Student: The target is a DUF1797 family protein from Bacillaceae: MNQQEVKNILMNLQNKQYIESDITHTFSENNTAVFSVKYLKNDQTFEVIQIETNSLQRFDNVDSAVHCINNLIAK

The starting antibody Fv, with heavy (H:) and light (L:) chains each numbered sequentially, is: VH: QVQLQQSGAELVRPGTSVKMSCKAAGYTFTFYYMGWIKQRPGHGLEWIGDINPRNGKTNYNEKFKVKATLTADTSSVTAYMQLSSLTSEDSAIYYCTRVLALLNIYWGQGTLVTVSA VL: DIVMTQSPSSLAMSVGQKVTLSCKSSQSLQSSYPSDNNLAWYQQKPGQSPKMLVYFASTRASGVPDRFIGSGSGTDFTLTISSVQAEDLADYFCQQFLQRPPTFGAGTKLELK

Structure prediction before any mutation:
């Protein structure tokens, strides 16, 4: 998945302002979920979750979140 | 909706062991660590440890490393904690929690353990 | 271990009053990148399990009323209840989530006058 595809996913999460529940996108490798991302509309914040380490990072802009995700994909 | 259903209260003798369960529902069990927390009146909340259900890897508070053993069974969607060599100091309410980044977002109802001679 | 100190230990308030609870850590809870304060607040009503109110010092958990306001940074944190309701009578705990073992304050008991 390239950088623009990641950005499109994140911008779509950001633009779904009429949905009540937070929507998460899960990224998988070899049928095993690796990380997920969601957007918290009230806080205007992306949360990036690494499943293996159970860690969470948050970002207040799409470009920072894209950078984090691209580093996770890059092996 | 996320639910954590814990096993019932235990009345046990000193020197014995007890094993309690935490059955999870409403989320993907392998996506989150399961944490365990002890609460005694006057001693607040103490983190015992957590387990990654996906691979069984555990992290223990050094205070509980000998006392507690954490396991998880993905087929039954249940986490377990065993407490060994019980003393009166182990009388407490024990909670399981669904954990993200050491945050305890969802809590079970608690299992009361009473250690009495 | 990071020591968490809460004050006051108890507080009696009337409905509608503003309440401020203090939580201090023995070391900074601020992470380097991204920079966030790794502090959470929990509410525990009598006979119930704790419930998370706030995380990252100031972010309200889902379904938590706007009257619960977390603030602070570094080592000094507050939870403010802007207009106390009867249902807010509970124990309140802060927790650091910067590192293992995560540690909790001893709590503040909020009572109705």
């Amino acid at each position: 998945m390239n950088q623009q595809e990641v950005k499109n996913i994140l911008m779509n999460l950001q633009n779904k302002q009429y949905i009540e529940s937070d929507i998460t996108h899960t990224f998988s490798e070899n049928n095993t979920a690796v990380f997920s991302v969601k957007y918290l509309k009230n806080d205007q914040t992306f949360e990036v979750i690494q499943i293996e380490t159970n860690s969470l990072q948050r970002f207040d802009n799409v470009d920072s979140a894209v950078h984090c995700i691209n580093n996770l994909i890059a092996k | 909706q996320v639910q954590l259903q814990q096993s019932g209260a235990e009345l046990v003798r000193p020197g014995t062991s007890v094993k309690m369960s935490c059955k999870a529902a409403g989320y993907t069990f392998t996506f989150y660590y399961m944490g365990w927390i002890k609460q005694r009146p006057g001693h607040g909340l103490e983190w015992i440890g957590d387990i990654n259900p996906r691979n069984g890897k555990t992290n223990y508070n050094e205070k509980f490393k000998v006392k507690a053993t954490l396991t998880a069974d993905t087929s039954s969607v249940t986490a377990y904690m065993q407490l060994s060599s019980l003393t009166s100091e182990d009388s407490a309410i024990y909670y399981c929690t669904r954990v993200l980044a050491l945050l305890n977002i969802y809590w079970g109802q608690g299992t009361l353990v009473t250690v009495s001679a | 271990d990071i020591v968490m100190t809460q004050s006051p230990s108890s507080l009696a308030m009337s409905v509608g009053q503003k309440v401020t609870l203090s939580c201090k850590s023995s070391q900074s809870l601020q992470s380097s990148y991204p920079s966030d304060n790794n502090l959470a607040w929990y509410q525990q009503k009598p006979g119930q399990s704790p419930k998370m109110l706030v995380y990252f010092a100031s972010t309200r958990a889902s379904g938590v009323p706007d009257r619960f306001i977390g603030s602070g940074s570094g080592t000094d944190f507050t939870l403010t209840i802007s207009s106390v309701q009867a249902e807010d009578l509970a124990d309140y705990f802060c927790q650091q989530f910067l590192q293992r073992p995560p540690t909790f304050g001893a709590g503040t008991k909020l009572e109705l006058k």

Tutor: All structures and effects here come from comparing predicted interfaces, not from measurement.

Student: What is the predicted verdict on H:Ala101Asn: tighter, looser or the same binding?

Tutor: Tighter. In CDR-H3, alanine pairs backbone to backbone with target Asn54 and rests against Ser55 and Leu56. Asparagine keeps these contacts and adds a hydrogen bond to the Leu56 backbone. Its amide probably suits this exposed strand, outweighing the loss of a second bond to Asn54 and of L:Asp36's packing against target Arg58. This becomes the parent sequence.

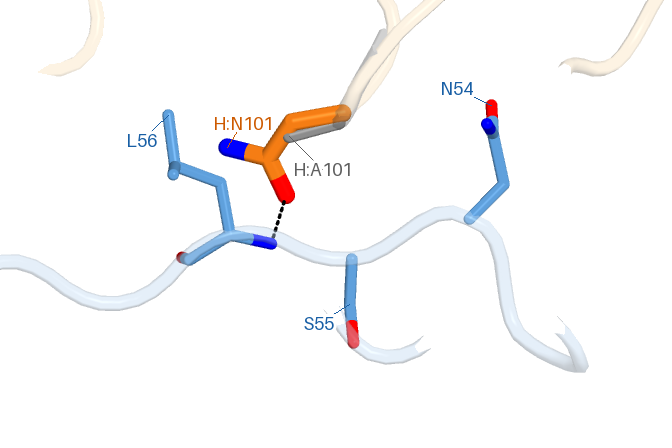
H:Ala101Asn beside target Asn54, Ser55 and Leu56, with the old side chain gray, the new one orange and the target blue. Only one of the repeated predictions is pictured each time, with dashes for its possible hydrogen bonds; a bond that most other predictions lack is treated as absent in the text.

Student: What is the computed effect of H:Tyr33Phe?

Tutor: Neutral. This CDR-H1 tyrosine lies against target Thr53 and Asn54 and hydrogen-bonds to the Glu52 backbone. Phenylalanine keeps only the packing, so the hydroxyl seems dispensable. The parent sequence stays.

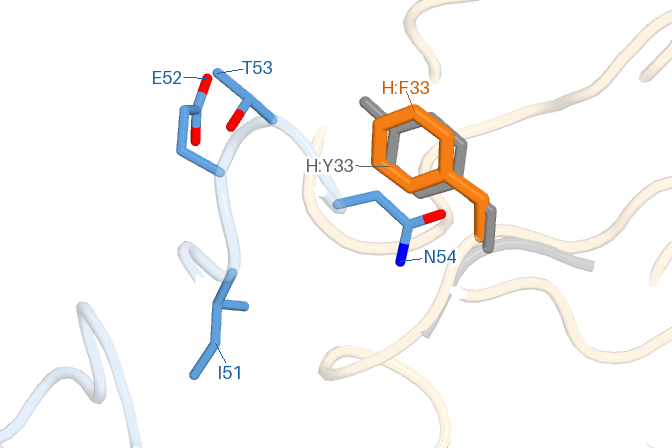
H:Tyr33Phe near target Ile51 through Asn54.

Student: Does H:Phe31Tyr + H:Arg54Val + H:Leu100Tyr strengthen or weaken the modelled grip?

Tutor: It weakens it greatly, leaving no reliable pose. In the parent sequence, H:Phe31 touches target Thr26, Ala33 and Ile51, H:Arg54 bonds to the Ala33 backbone, and H:Leu100 nestles against Ile49, Asn54 and Leu56. Valine cannot make that bond and tyrosine may crowd the leucine's site, but the causes cannot be separated.

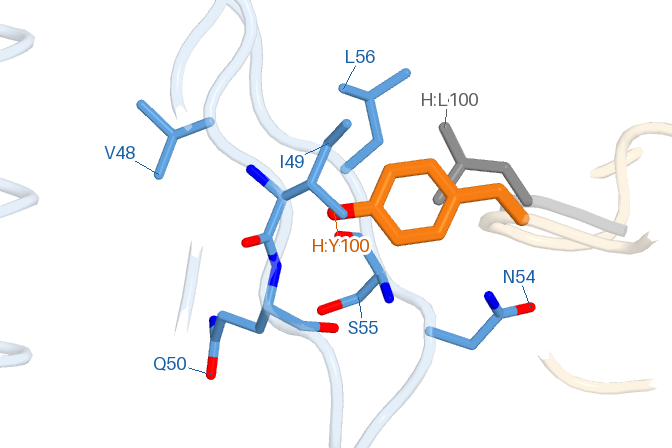
H:Leu100Tyr, overlaid on the parent's pose, near target Ile49, Asn54 and Leu56.

Student: H:Phe31Trp + H:Tyr33Arg: keep or toss?

Tutor: Toss; predicted binding is far worse, with no dependable placement. Tryptophan adds bulk by target Ala33 and Ile51, while arginine replaces the ring against Thr53 and Asn54 with a flexible, charged chain. Either could spoil the fit.

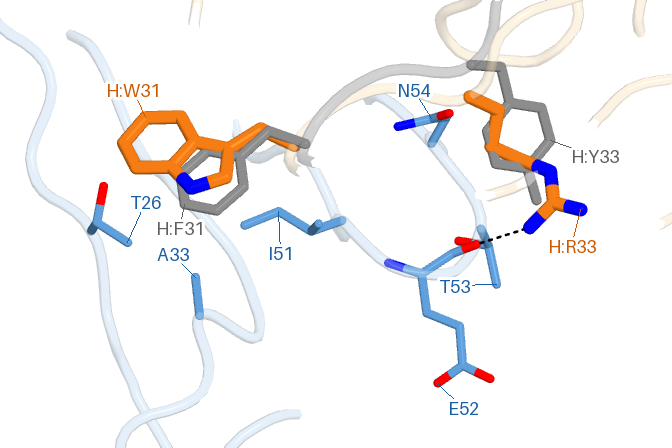
H:Phe31Trp + H:Tyr33Arg near target Ala33, Ile51, Thr53 and Asn54.

Student: Is L:Tyr33Ser + L:Tyr55Arg likely to harm binding?

Tutor: No, it is predicted to help. At framework position L:55, a hydrogen bond to target Glu47 becomes a salt bridge. L:33, in CDR-L1, merely brushes the target, at Ser64 before and Gln57 after, and H:Phe31 loses contact with target Thr26. The charge pairing is the likelier cause, though it is not isolated. Both mutations join the parent sequence.

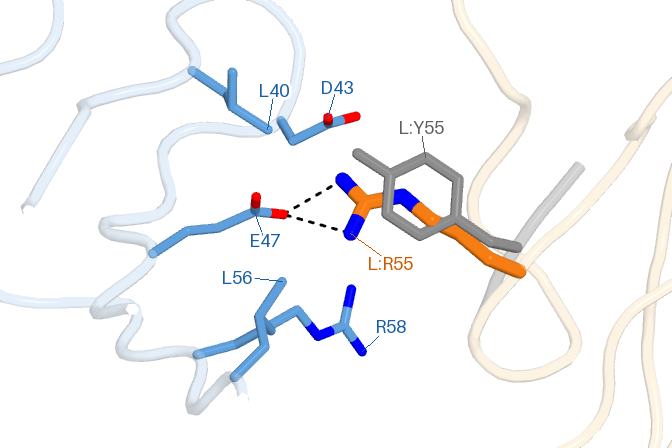
L:Tyr55Arg near target Asp43, Glu47, Leu56 and Arg58.

Student: Tighter, looser or the same with H:Tyr32Phe + H:Tyr33Arg?

Tutor: Much looser in the prediction, and the complex becomes uncertain. H:Tyr32 only grazes target Asn54, whereas H:Tyr33 packs there and bonds to Glu52. Arginine at H:33 is again the suspect, though it is not alone.

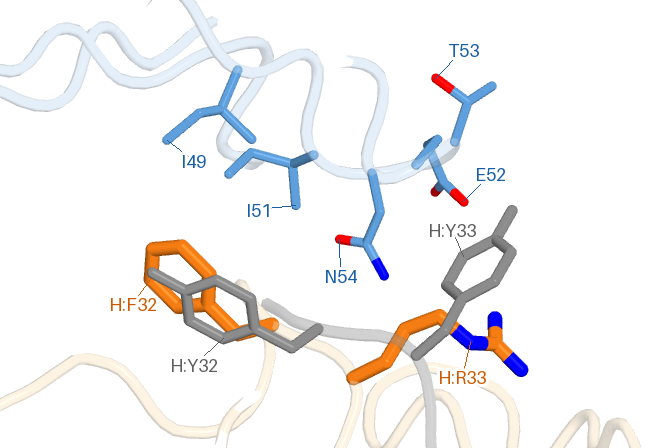
H:Tyr32Phe + H:Tyr33Arg near target Glu52, Thr53 and Asn54.

Student: What effect does H:Phe31Leu + L:Arg55Tyr have?

Tutor: A negative one on computed binding. The smaller leucine still meets target Ile51 but loses Ala33, and the salt bridge to Glu47 reverts to a hydrogen bond. Either loss could matter, so the parent sequence keeps both residues.

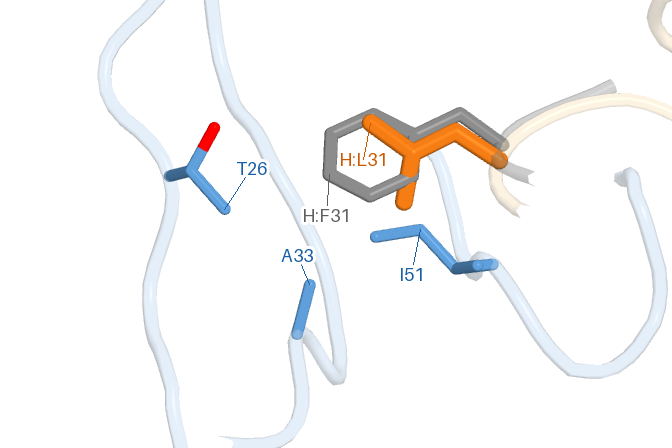
H:Phe31Leu near target Thr26, Ala33 and Ile51.

Student: Does H:Tyr33Asn + H:Asn55Ser + H:Asn101Ser weaken or strengthen the grip?

Tutor: It sharply weakens the predicted grip, and no credible pose emerges. The H:33 ring disappears, and shorter serines replace the asparagines that bond to target Glu52, from CDR-H2, and to the Leu56 backbone. Staying polar may not suffice when reach is lost.

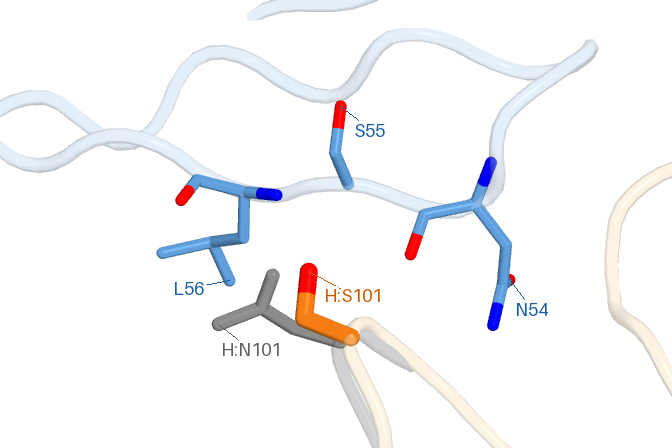
H:Asn101Ser, overlaid on the parent's pose, beside target Asn54, Ser55 and Leu56.

Student: H:Tyr33Phe on the current parent sequence: keep or toss?

Tutor: Either; modelled binding is about the same. Again the bond to target Glu52 goes while the ring stays against Thr53 and Asn54. The parent sequence retains tyrosine.

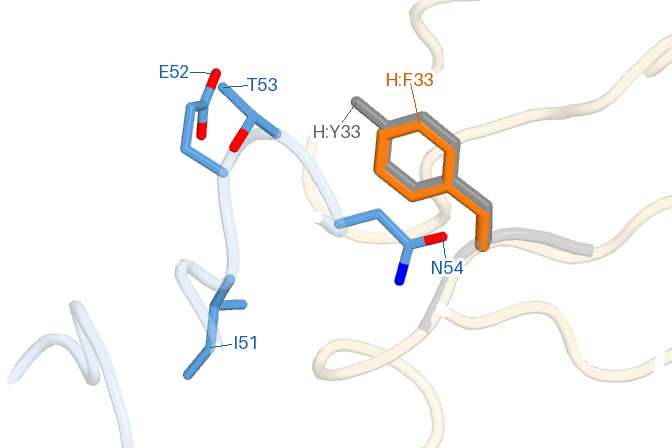
H:Tyr33Phe beside target Glu52, Thr53 and Asn54.

Student: Is H:Tyr33Ile + H:Val99Asp + H:Leu100Thr likely to be harmful?

Tutor: Yes, the prediction is far worse, without a trustworthy pose. H:Val99 bonds to target Asn54 through its backbone, so aspartate adds a charge that bond does not need. Threonine offers less nonpolar surface to Ile49 and Leu56, and the H:33 ring is gone too. All three could contribute.

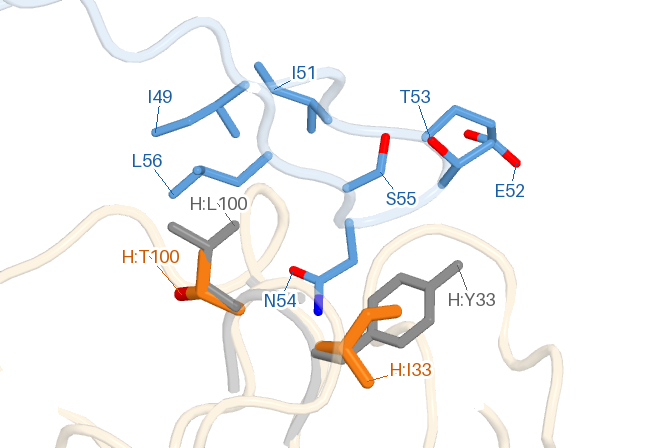
H:Leu100Thr and H:Tyr33Ile, overlaid on the parent's pose, near target Ile49, Thr53, Asn54 and Leu56.

Student: What is the verdict on H:Tyr33Trp + H:Asn101Leu + L:Ser33Thr?

Tutor: Far looser computed binding, with no clear placement. Leucine lacks the amide to bond with the target Leu56 backbone, and tryptophan may be too large beside Thr53 and Asn54. L:Ser33 hardly reaches target Gln57, making it a weaker suspect.

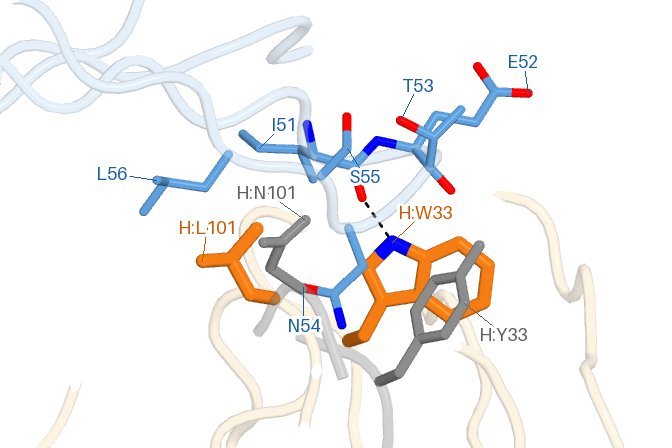
H:Asn101Leu and H:Tyr33Trp near target Glu52 through Leu56.

Student: And the predicted effect of L:Pro34Thr?

Tutor: Negative. This CDR-L1 proline only skims target Arg58, and threonine makes no lasting contact. H:Asn101 also stops packing against target Ser55. Proline's rigidity may hold the loop in a useful shape.

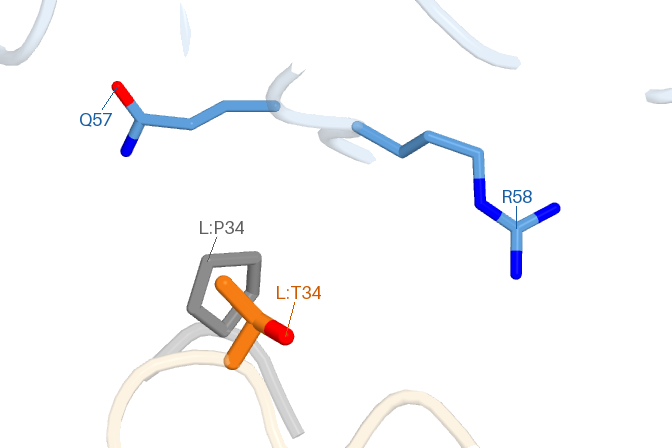
L:Pro34Thr near target Gln57 and Arg58.

Student: Does H:Thr30Asp + H:Tyr33Phe + H:Ile105Glu strengthen or weaken the grip?

Tutor: It strengthens the modelled grip, and all three enter the parent sequence. H:30 just brushes target Ile51 before and after, H:105 in CDR-H3 has no stable contact either way, and H:Phe33 keeps its packing but loses the Glu52 bond. H:Asn101 regains a backbone hydrogen bond to target Asn54. Since H:Tyr33Phe alone is neutral, the acidic residues may help indirectly, but the contacts do not show how.

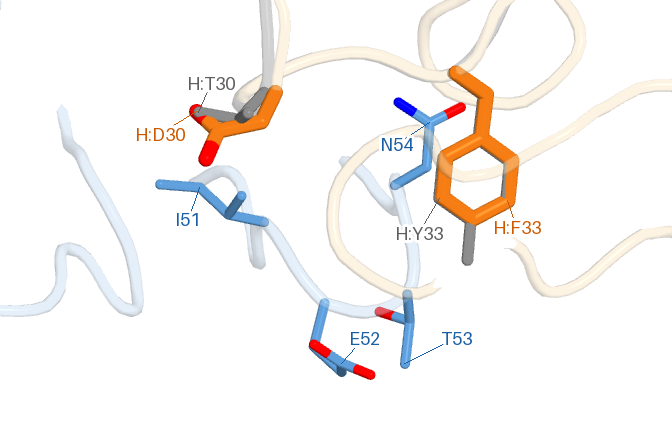
H:Tyr33Phe and H:Thr30Asp near target Ile51 through Asn54.

Student: Keep or toss H:Phe33Ile?

Tutor: Toss; predicted binding falls steeply. Isoleucine still touches target Asn54 but loses Thr53, and H:Asn101 loses its bond to the Leu56 backbone. Hydrophobicity alone seems insufficient: a flat ring spans both target residues where this branched chain does not.

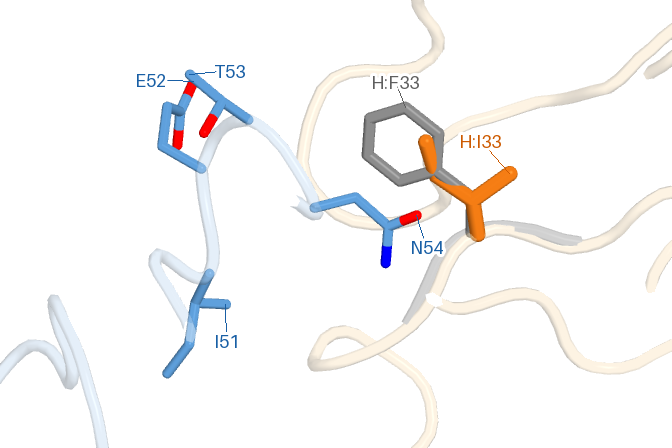
H:Phe33Ile beside target Glu52, Thr53 and Asn54.

Student: Is H:Tyr32Ile likely to harm binding?

Tutor: Yes, it is predicted to. Both residues scarcely touch target Asn54, yet H:Asn52 and H:Asn55 lose their hydrogen bonds to target Glu52, and H:Asn101 loses one to Asn54. The tyrosine probably helps position the neighboring loops.

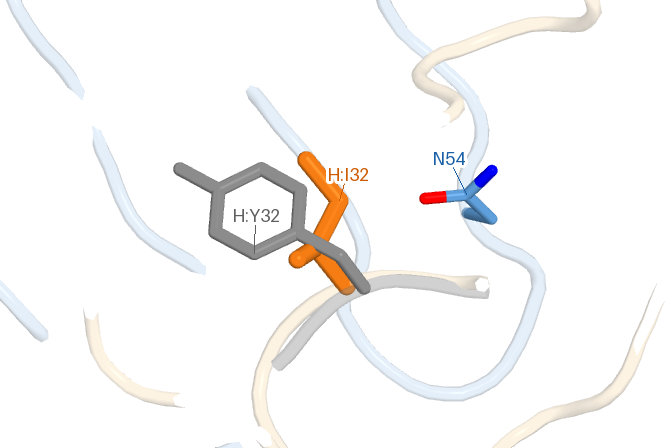
H:Tyr32Ile near target Asn54.

Student: Tighter, looser or the same with H:Phe33Ser + H:Leu102Tyr?

Tutor: Much looser in the model, with no convincing pose. Serine is probably too small to cover target Thr53 and Asn54, which fits the isoleucine result. Tyrosine also adds bulk to CDR-H3 where leucine only grazes Asn54, and its share is unknown.

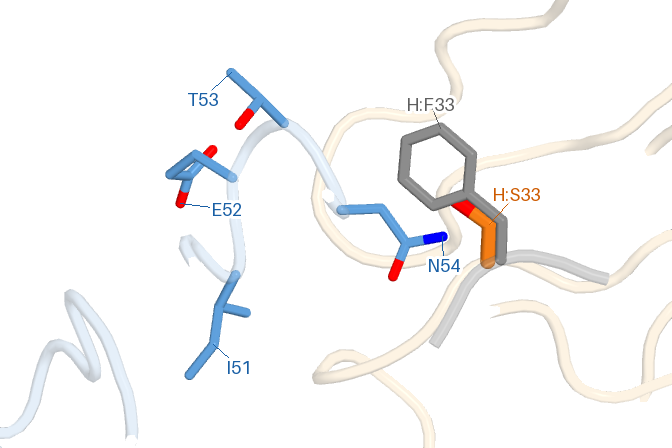
H:Phe33Ser near target Glu52, Thr53 and Asn54.

Student: What is the computed effect of H:Leu100Tyr + L:Asp36Ile?

Tutor: Strongly negative, and the binder's position becomes unclear. Isoleucine cannot keep the CDR-L1 aspartate's salt bridge to target Arg58, and tyrosine may overfill the site by Ile49 and Leu56. Neither can be singled out.

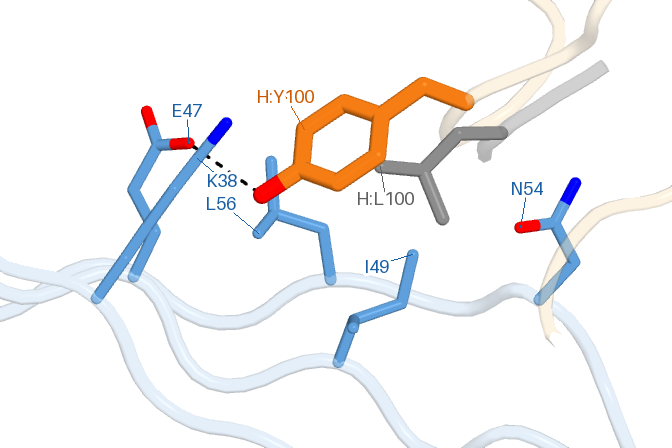
H:Leu100Tyr near target Glu47, Ile49, Asn54 and Leu56.

Student: Does H:Phe33Arg + H:Leu100Phe + L:Phe56Asp weaken or strengthen the grip?

Tutor: It greatly weakens the predicted grip, leaving no reliable complex. Besides removing the H:33 ring and enlarging H:100, it replaces the CDR-L2 ring lying against target Leu56 and Arg58. Aspartate might attract that arginine, but it cannot supply the same nonpolar packing.

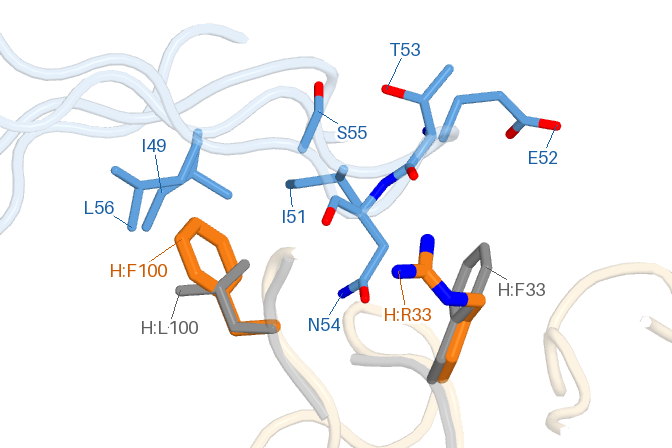
H:Leu100Phe and H:Phe33Arg, overlaid on the parent's pose, near target Ile49, Thr53, Asn54 and Leu56.

Student: Which candidate comes out best overall?

Tutor: The one carrying H:Thr30Asp + H:Tyr33Phe + H:Ala101Asn + H:Ile105Glu + L:Tyr33Ser + L:Tyr55Arg. It is predicted to bind far better than the starting design, with moderate confidence in its interface. Its sequence is: VH: QVQLQQSGAELVRPGTSVKMSCKAAGYTFDFYFMGWIKQRPGHGLEWIGDINPRNGKTNYNEKFKVKATLTADTSSVTAYMQLSSLTSEDSAIYYCTRVLNLLNEYWGQGTLVTVSA VL: DIVMTQSPSSLAMSVGQKVTLSCKSSQSLQSSSPSDNNLAWYQQKPGQSPKMLVRFASTRASGVPDRFIGSGSGTDFTLTISSVQAEDLADYFCQQFLQRPPTFGAGTKLELK

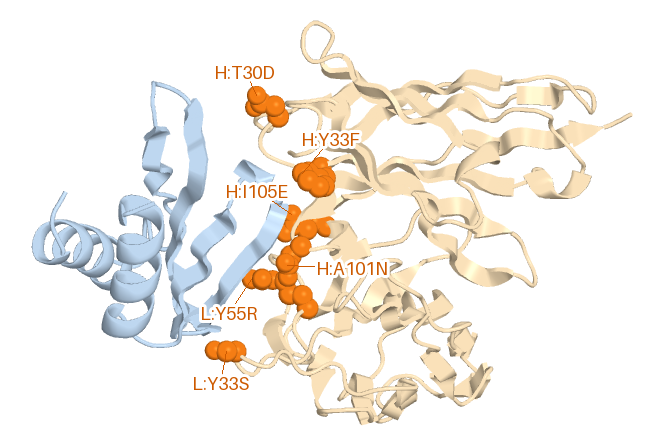
The whole final complex, with the target pale blue, the binder pale orange and side chains that differ from the start as orange spheres.

Student: What does this target want from a binder?

Tutor: The predictions favor hydrogen bonds along the target's Asn54 to Leu56 strand, from the H:Val99 backbone and an asparagine at H:101. They also favor phenylalanine or tyrosine at H:33, covering target Thr53 and Asn54. These two positions have the clearest evidence.

Around them, the best model places H:Leu100 against target Ile49 and Leu56, H:Phe31 against Ala33 and Ile51, and L:Phe56 against Leu56 and Arg58. H:Asn52 and H:Asn55 bond to target Glu52, and H:Arg54 to the Ala33 backbone. The light chain supplies opposite charges: L:Arg55 for target Glu47, and L:Asp36 for Arg58, which L:Thr59 also hydrogen-bonds.

The predictions argue against losing the H:33 ring, or replacing H:Tyr32 and L:Pro34 just because they make little contact. Every candidate that changes H:Leu100 also fares far worse, though always with other mutations present.